Mutating a minibinder against a polyketide cyclase

The target was a polyketide cyclase from Actinomycetota, with this sequence: MPPESATITVDTTVSAPADTIYRLLTDLPTLAELGEEVVDMRWAKGETAAVGNVFRGRNRNGWHRWTTTCTVTDADGATFAFDVSYFGFPIARWRYDVTPDDNGGCRVTERMWDRRLEPFKATAHLFTGVRDRVAANDGHMRTTLARLKTRAETV

The starting minibinder had 72 residues: DITPEEMEELVFPLEVSLAAMEKARAAGSPAYPGFRAFLERLYKRALQIAKENGASEDLEKILARVKEGLAQ

Backbone model:
Amino acid sequence: MPPESATITVDTTVSAPADTIYRLLTDLPTLAELGEEVVDMRWAKGETAAVGNVFRGRNRNGWHRWTTTCTVTDADGATFAFDVSYFGFPIARWRYDVTPDDNGGCRVTERMWDRRLEPFKATAHLFTGVRDRVAANDGHMRTTLARLKTRAETV
Amino acid sequence: DITPEEMEELVFPLEVSLAAMEKARAAGSPAYPGFRAFLERLYKRALQIAKENGASEDLEKILARVKEGLAQ
């Protein structure tokens, strides 16, 4: 089946090798530092980015905290993707693609698919504090890529 | 595996979801079935986690309140 169009797509160019960027994105402490809402991330099944492994992210917005479960679906050195759930509720699919360019750098594309069901959408803002999750995620995703670029280009 | 700290994070969403369902029921809101369905699903998942891992006193208390609220 062809994939659905992503709900949000953002990208950036980075003056660093693609394999360096892939390693940063698949290093959970680093990935957690890039996220605006993320407190920390930990592996719950397995210890590395591999298909079928599971990690959990603890998130915060002001007083609100929630933990998401992320199941890795793609981890091949260029694509890192995972399905996100909240205590069994489908939330999203997240995907990073890292594409080498001709100058020793790369392009990083971050995509998100909103998979929330209507009962969850109606309720989620009560415990996350986020009224427009899609608009908030667009901002967070742009910030994540900006932080990644800064991190990679100042090392 | 879920940590005790992560399990405790269920208390707040159970509390606010129960309140939201009860408010919608009292108001005759067309949103009531959705809030009820969400709470039922969250409740069942929370019961499973509590059974597998043991529950704190706070989690047990909110689970009992949710059970009572859903019975209406």

The site on the target had an oily part and a charged part. Y86, F87 and F89, on a strand and loop around G88, formed a hydrophobic surface with a helix carrying P119, F120, T123, L126 and F127. Nearby strands presented W66, T67 and the arginines R42, R56, R58 and R65.

The binder faced this site with two helices. Each design was made from, and compared with, the best one so far, called the template. All structures and effects here came from computation, and none was confirmed by experiment.

By the model's reckoning, the first design, E9Q, was a weaker binder than the starting template. E9, on the binder's first helix, had rested against target W66 and hydrogen-bonded to the side chain and backbone of T67. Glutamine has a similar shape without the charge, but the variant could not be placed reliably, so the cause was unclear.

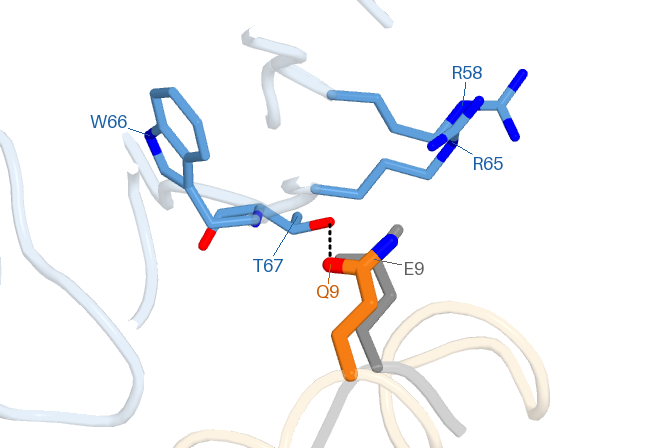
Binder mutation E9Q beside target R58, R65, W66 and T67, with the old side chain gray, the new one orange and target residues blue. These views use one predicted model apiece and draw its polar contacts as dashes; the discussion ignores those that don't recur across predictions.

With E9Y+I49W, predicted binding deteriorated sharply. The mutations replaced the glutamate bonded to target T67 and a second-helix isoleucine that touched target F87. No dependable complex emerged. The bulky rings may have been hard to accommodate, though neither could be blamed individually.

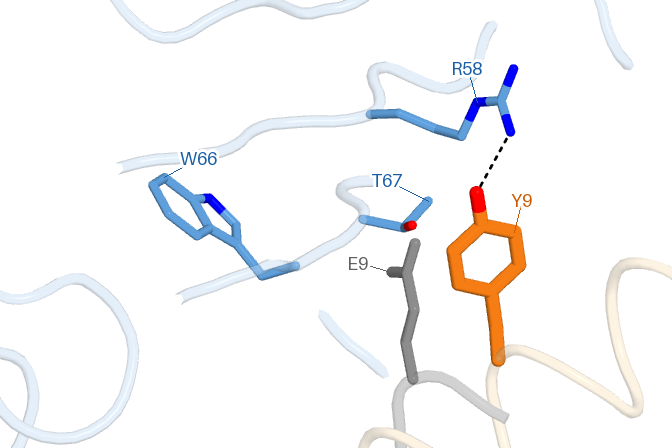
Binder mutation E9Y with target R58, W66 and T67.

Predicted affinity for D1E+F38L went down. The backbone of binder D1, in the opening loop, had hydrogen-bonded to target R42 and R56, while F38 on the second helix had lain against target F89, P119, F120, T123 and F127. The new binding geometry was uncertain, and this design alone could not separate the mutations.

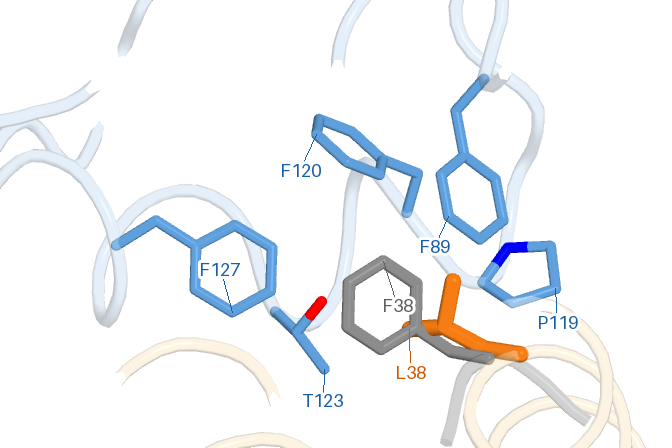
Binder mutation F38L with target F89, P119, F120, T123 and F127.

Taken alone, F38E was expected to bind far less tightly than the template. The model found no convincing placement for it. A carboxylate is costly to remove from water, and the largely hydrophobic patch around binder F38 probably offered little in return.

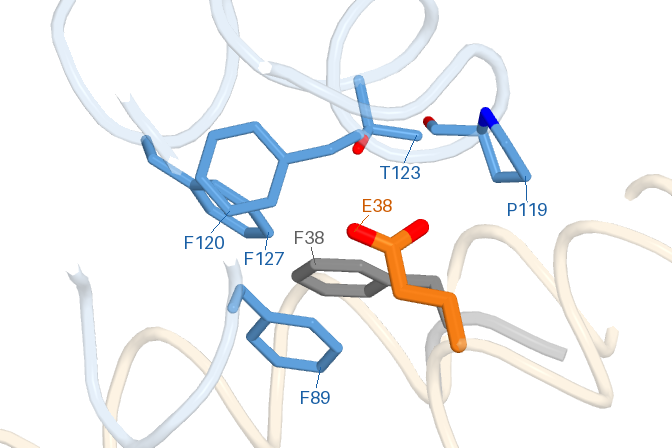
Binder mutation F38E among target F89, P119, F120, T123 and F127.

For F38L by itself, the computed consequence for complex formation was a loss, so the earlier pair had not needed D1E to fall behind. Again there was no trustworthy structure. Leucine cost less than glutamate, suggesting that hydrophobicity helped at binder position 38 but that a broad aromatic ring served better.

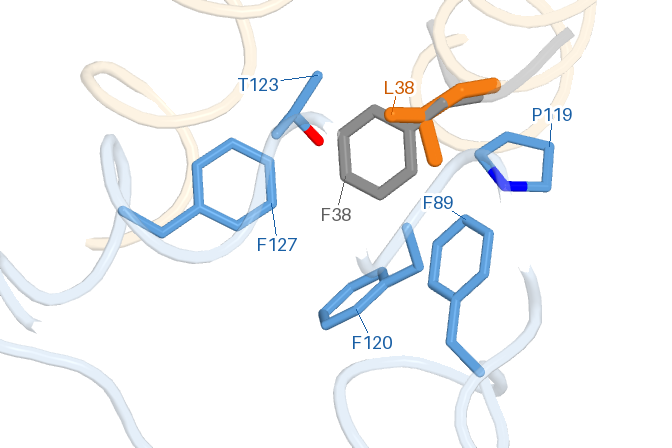
The single binder mutation F38L with target F89, P119, F120, T123 and F127.

The model judged L10F a much weaker binder than the template. L10, on the first helix, had leaned on target F87. The variant's contacts could not be established, but a larger, stiffer ring may not have fitted where leucine did, even beside an aromatic partner.

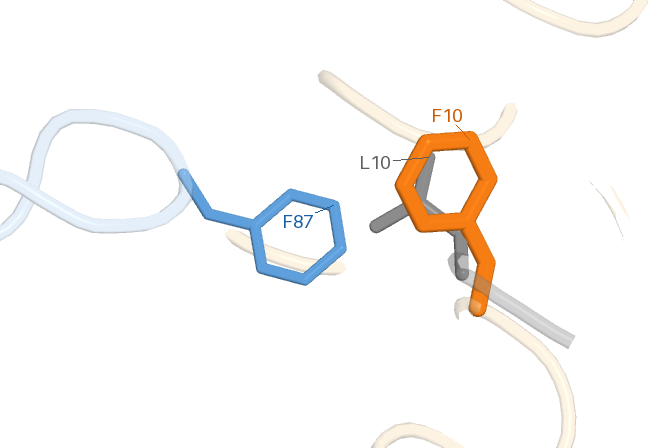
Binder mutation L10F next to target F87.

With E9R+P13M, predicted binding improved greatly, and this design became the template. On the first helix, P13 had touched only target F127, whereas M13 reached Y86, F89 and F120 as well. R9 gave up the glutamate's contacts with target W66 and T67 and lay against F87.

The whole binder also shifted. Its E5 met target R65, its F12 met L126 and its V16 met T123, while its D1 and I2 lost their contacts. Methionine plausibly filled hydrophobic space that proline could not reach, and removing a proline may have regularized the helix. Because the mutations came together, neither could take sole credit.

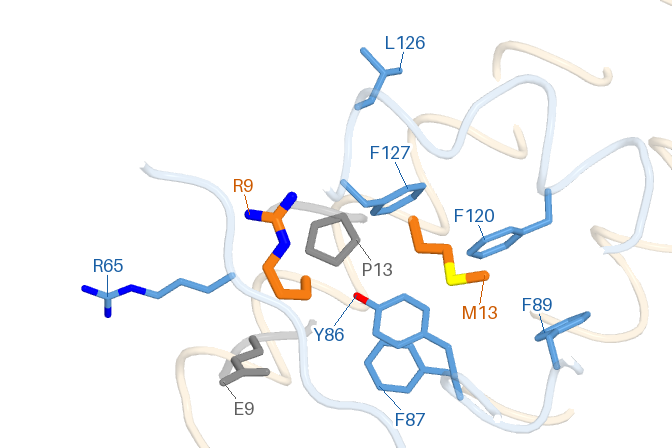
Binder mutations E9R+P13M with target R65, Y86, F87, F89, F120, L126 and F127.

Predicted affinity for I49V fell below that of the new template. Valine is a carbon shorter than isoleucine and no longer kept in touch with target F87. Binder R9 gained hydrogen bonds to the backbone of target R65 and F127, but these apparently did not make up for the lost packing.

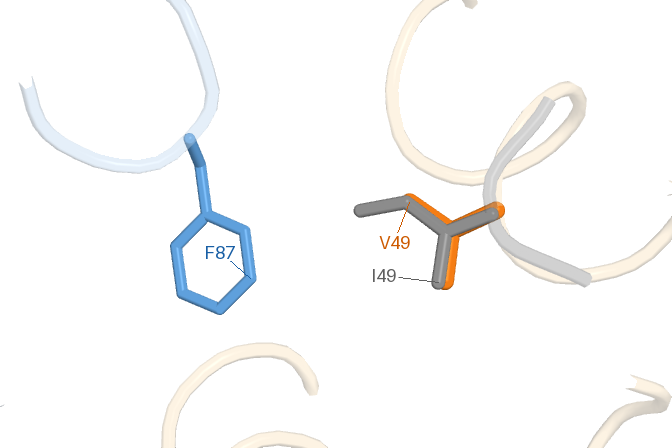
Binder mutation I49V next to target F87.

On its own, M13F was expected to bind more tightly than the template, and it was carried forward. F13 kept the methionine's contacts with target Y86, F89, F120 and F127 and added F87. A flat ring probably suited this cluster of aromatics, where it could bridge the target's loop region and its helix.

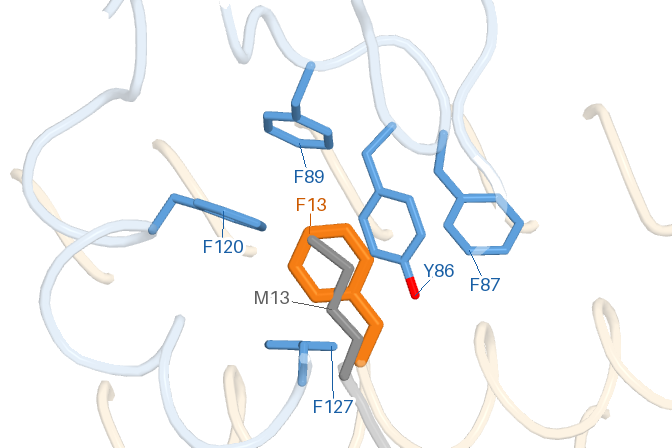
Binder mutation M13F among target Y86, F87, F89, F120 and F127.

F38E, tried on this template, brought a large computed loss in complex formation. Binder F38 had by now settled against target F89, L117, P119 and F120, and the glutamate variant had no well-defined docking position. The neighbors had partly changed, but they remained hydrophobic and presumably just as unwelcoming to a charge.

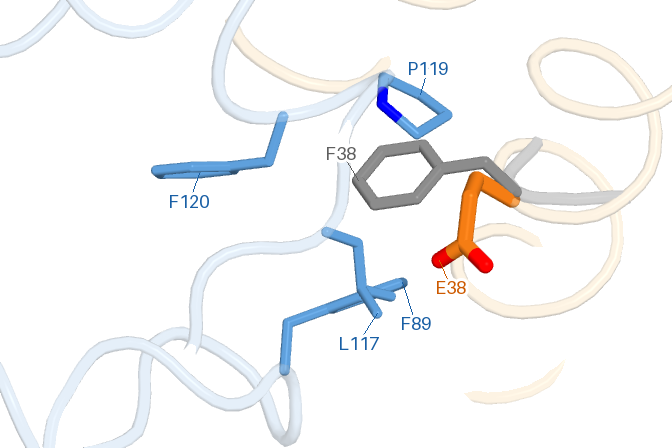
Binder mutation F38E, overlaid on the earlier design's pose, with target F89, L117, P119 and F120.

By the model's estimate, F35V was a weaker binder than the template. F35, on the second helix, had covered target P119 and A122, while valine reached only P119. The shorter reach probably mattered, and valine's poorer helix propensity may have contributed.

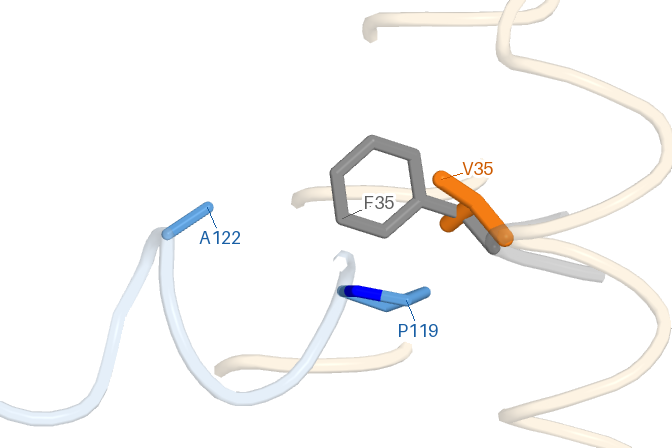
Binder mutation F35V with target P119 and A122.

With F13M+R41N, predicted binding deteriorated severely. M13 touched the same target aromatics as F13. On the second helix, N41 stayed against target F89 but lost the arginine's hydrogen bond to the G88 backbone, although binder R45 picked up a bond there and contacted G88 and F89. Methionine had already ranked below phenylalanine at position 13, and the larger drop here suggested an added cost from R41N.

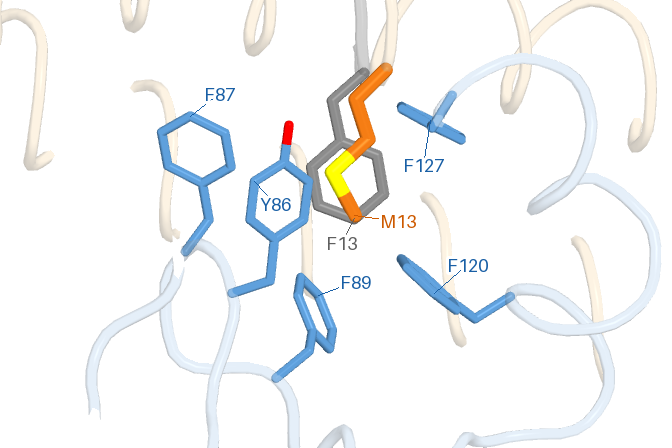
Binder mutation F13M with target Y86, F87, F89, F120 and F127.

Predicted affinity for R9F dropped steeply. F9 retained the contact with target F87 and added R65 and W66, so the contacts alone did not explain the result. One possibility is that this position, at the polar border of the site, was ill suited to a rigid, nonpolar ring.

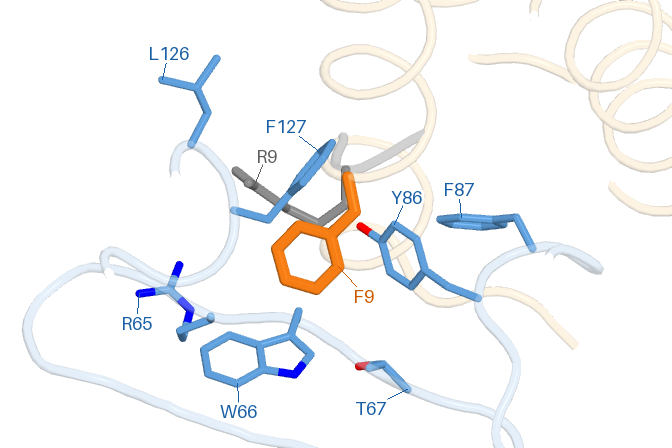
Binder mutation R9F with target R65, W66, T67, Y86, F87, L126 and F127.

Taken alone, V16L was expected to bind less tightly than the template. V16, on the first helix, had touched target L126 and F127, and leucine added T123. Meanwhile binder R9 left target F87 and bonded to the backbone of R65. The longer side chain may have nudged the helix away from a better fit.

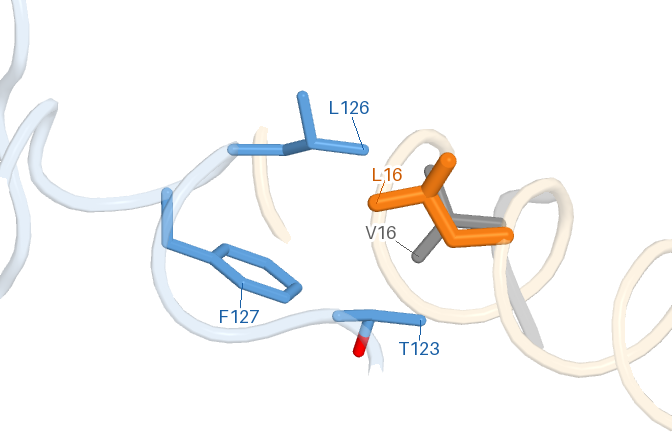
Binder mutation V16L with target T123, L126 and F127.

E6R made essentially no difference to computed complex formation, and the template was kept. E6, on the first helix, had formed a salt bridge with target R56 and touched T67. R6 lay against both, despite bringing like charges together. That salt bridge seemed to contribute little, perhaps because charges at an exposed rim are screened by water.

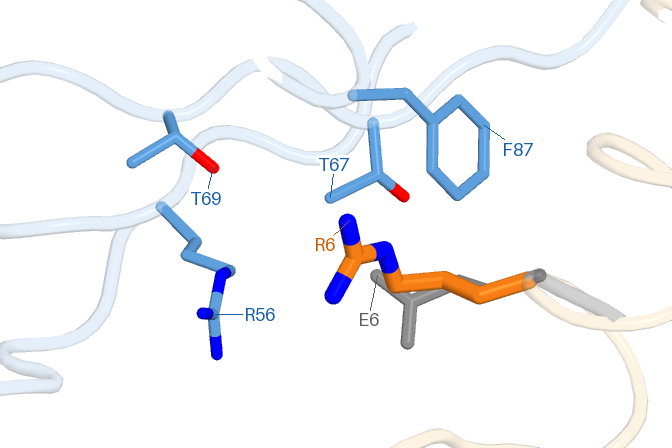
Binder mutation E6R with target R56, T67, T69 and F87.

The model rated R41K a weaker binder than the template. Lysine preserved the positive charge and the contact with target F89, but lost the hydrogen bond to the G88 backbone, as asparagine had. This pointed to arginine's reach and hydrogen-bonding geometry as mattering beyond its charge.

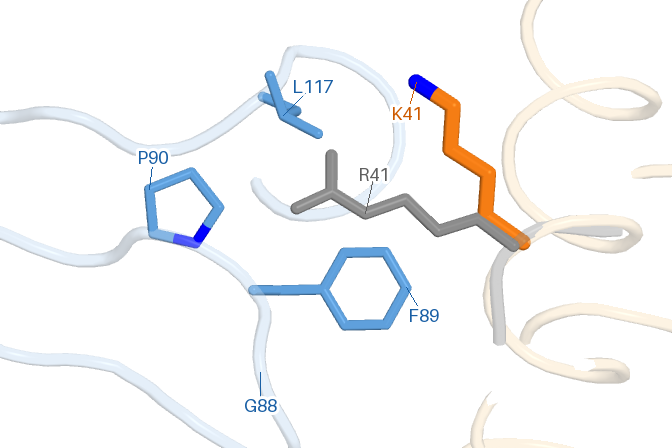
Binder mutation R41K with target G88, F89, P90 and L117.

With R9Q, predicted binding improved, and the design became the template. Q9 held on to target F87 and recovered the W66 contact and T67 backbone hydrogen bond seen with the original glutamate. A neutral amide apparently suited this border between polar and aromatic surfaces. Yet glutamine had been unfavorable in the starting design, so its value probably depended on binder residue 13 and the shifted pose.

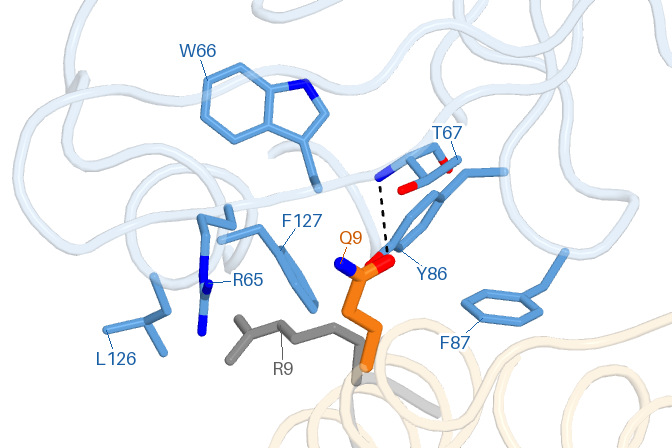
Binder mutation R9Q with target R65, W66, T67, Y86, F87, L126 and F127.

Predicted affinity for F13W went down sharply. Tryptophan kept target Y86, F120 and F127 but lost F87 and F89, and binder R41 lost its bond to target G88. New contacts, from binder Q9 to target Y86 and from binder R45 to target F87 and F89, did not compensate. The indole was probably too large for the space phenylalanine had filled.

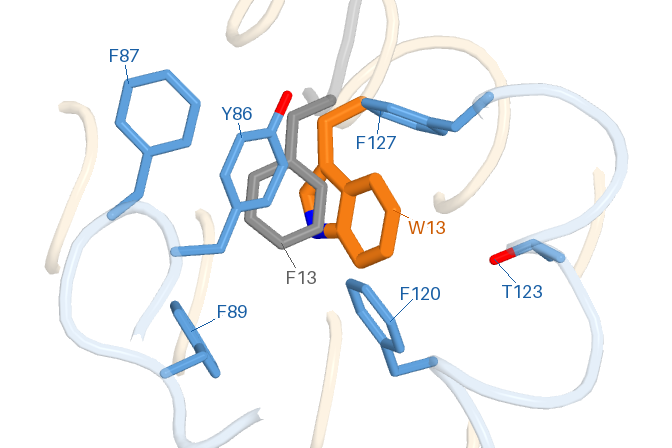
Binder mutation F13W with target Y86, F87, F89, F120, T123 and F127.

The best design overall was therefore the one produced by R9Q. It differed from the start by E9Q+P13F, had a confidently modelled interface and was predicted to bind far better.

Its sequence was: DITPEEMEQLVFFLEVSLAAMEKARAAGSPAYPGFRAFLERLYKRALQIAKENGASEDLEKILARVKEGLAQ

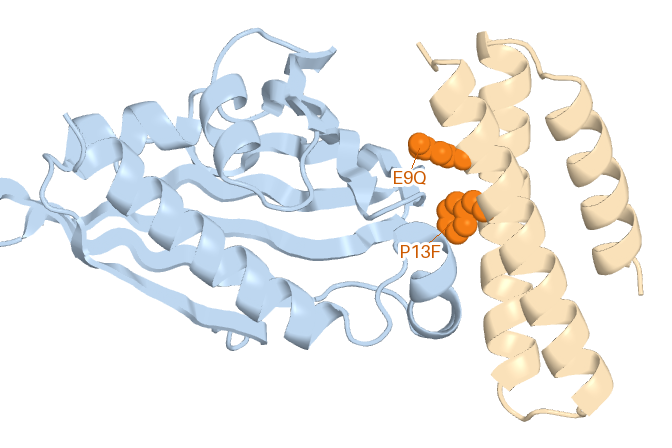
The final complex, with the target pale blue, the binder pale orange and the side chains changed by E9Q+P13F as orange spheres.

Overall, the predictions favored a binder that covered the target's aromatic patch with hydrophobic side chains of well-matched size. Phenylalanine did best at binder position 13, among target Y86, F87, F89, F120 and F127, and at positions 35 and 38 along the target helix. Binder L10 and I49 were preferred against target F87, and binder V16 against L126 and F127. Binder F12 and L42 also made contact but were never varied.

At the edges, the predictions favored hydrogen bonds to the target backbone: arginine at binder position 41 for G88 and, with F13 in place, glutamine at position 9 for T67. Binder position 6 tolerated either charge. The models disfavored a negative charge at 38, an aromatic ring at 9, smaller side chains at 35, 38, 41 and 49, extra bulk at 10 and 16, and tryptophan at 13.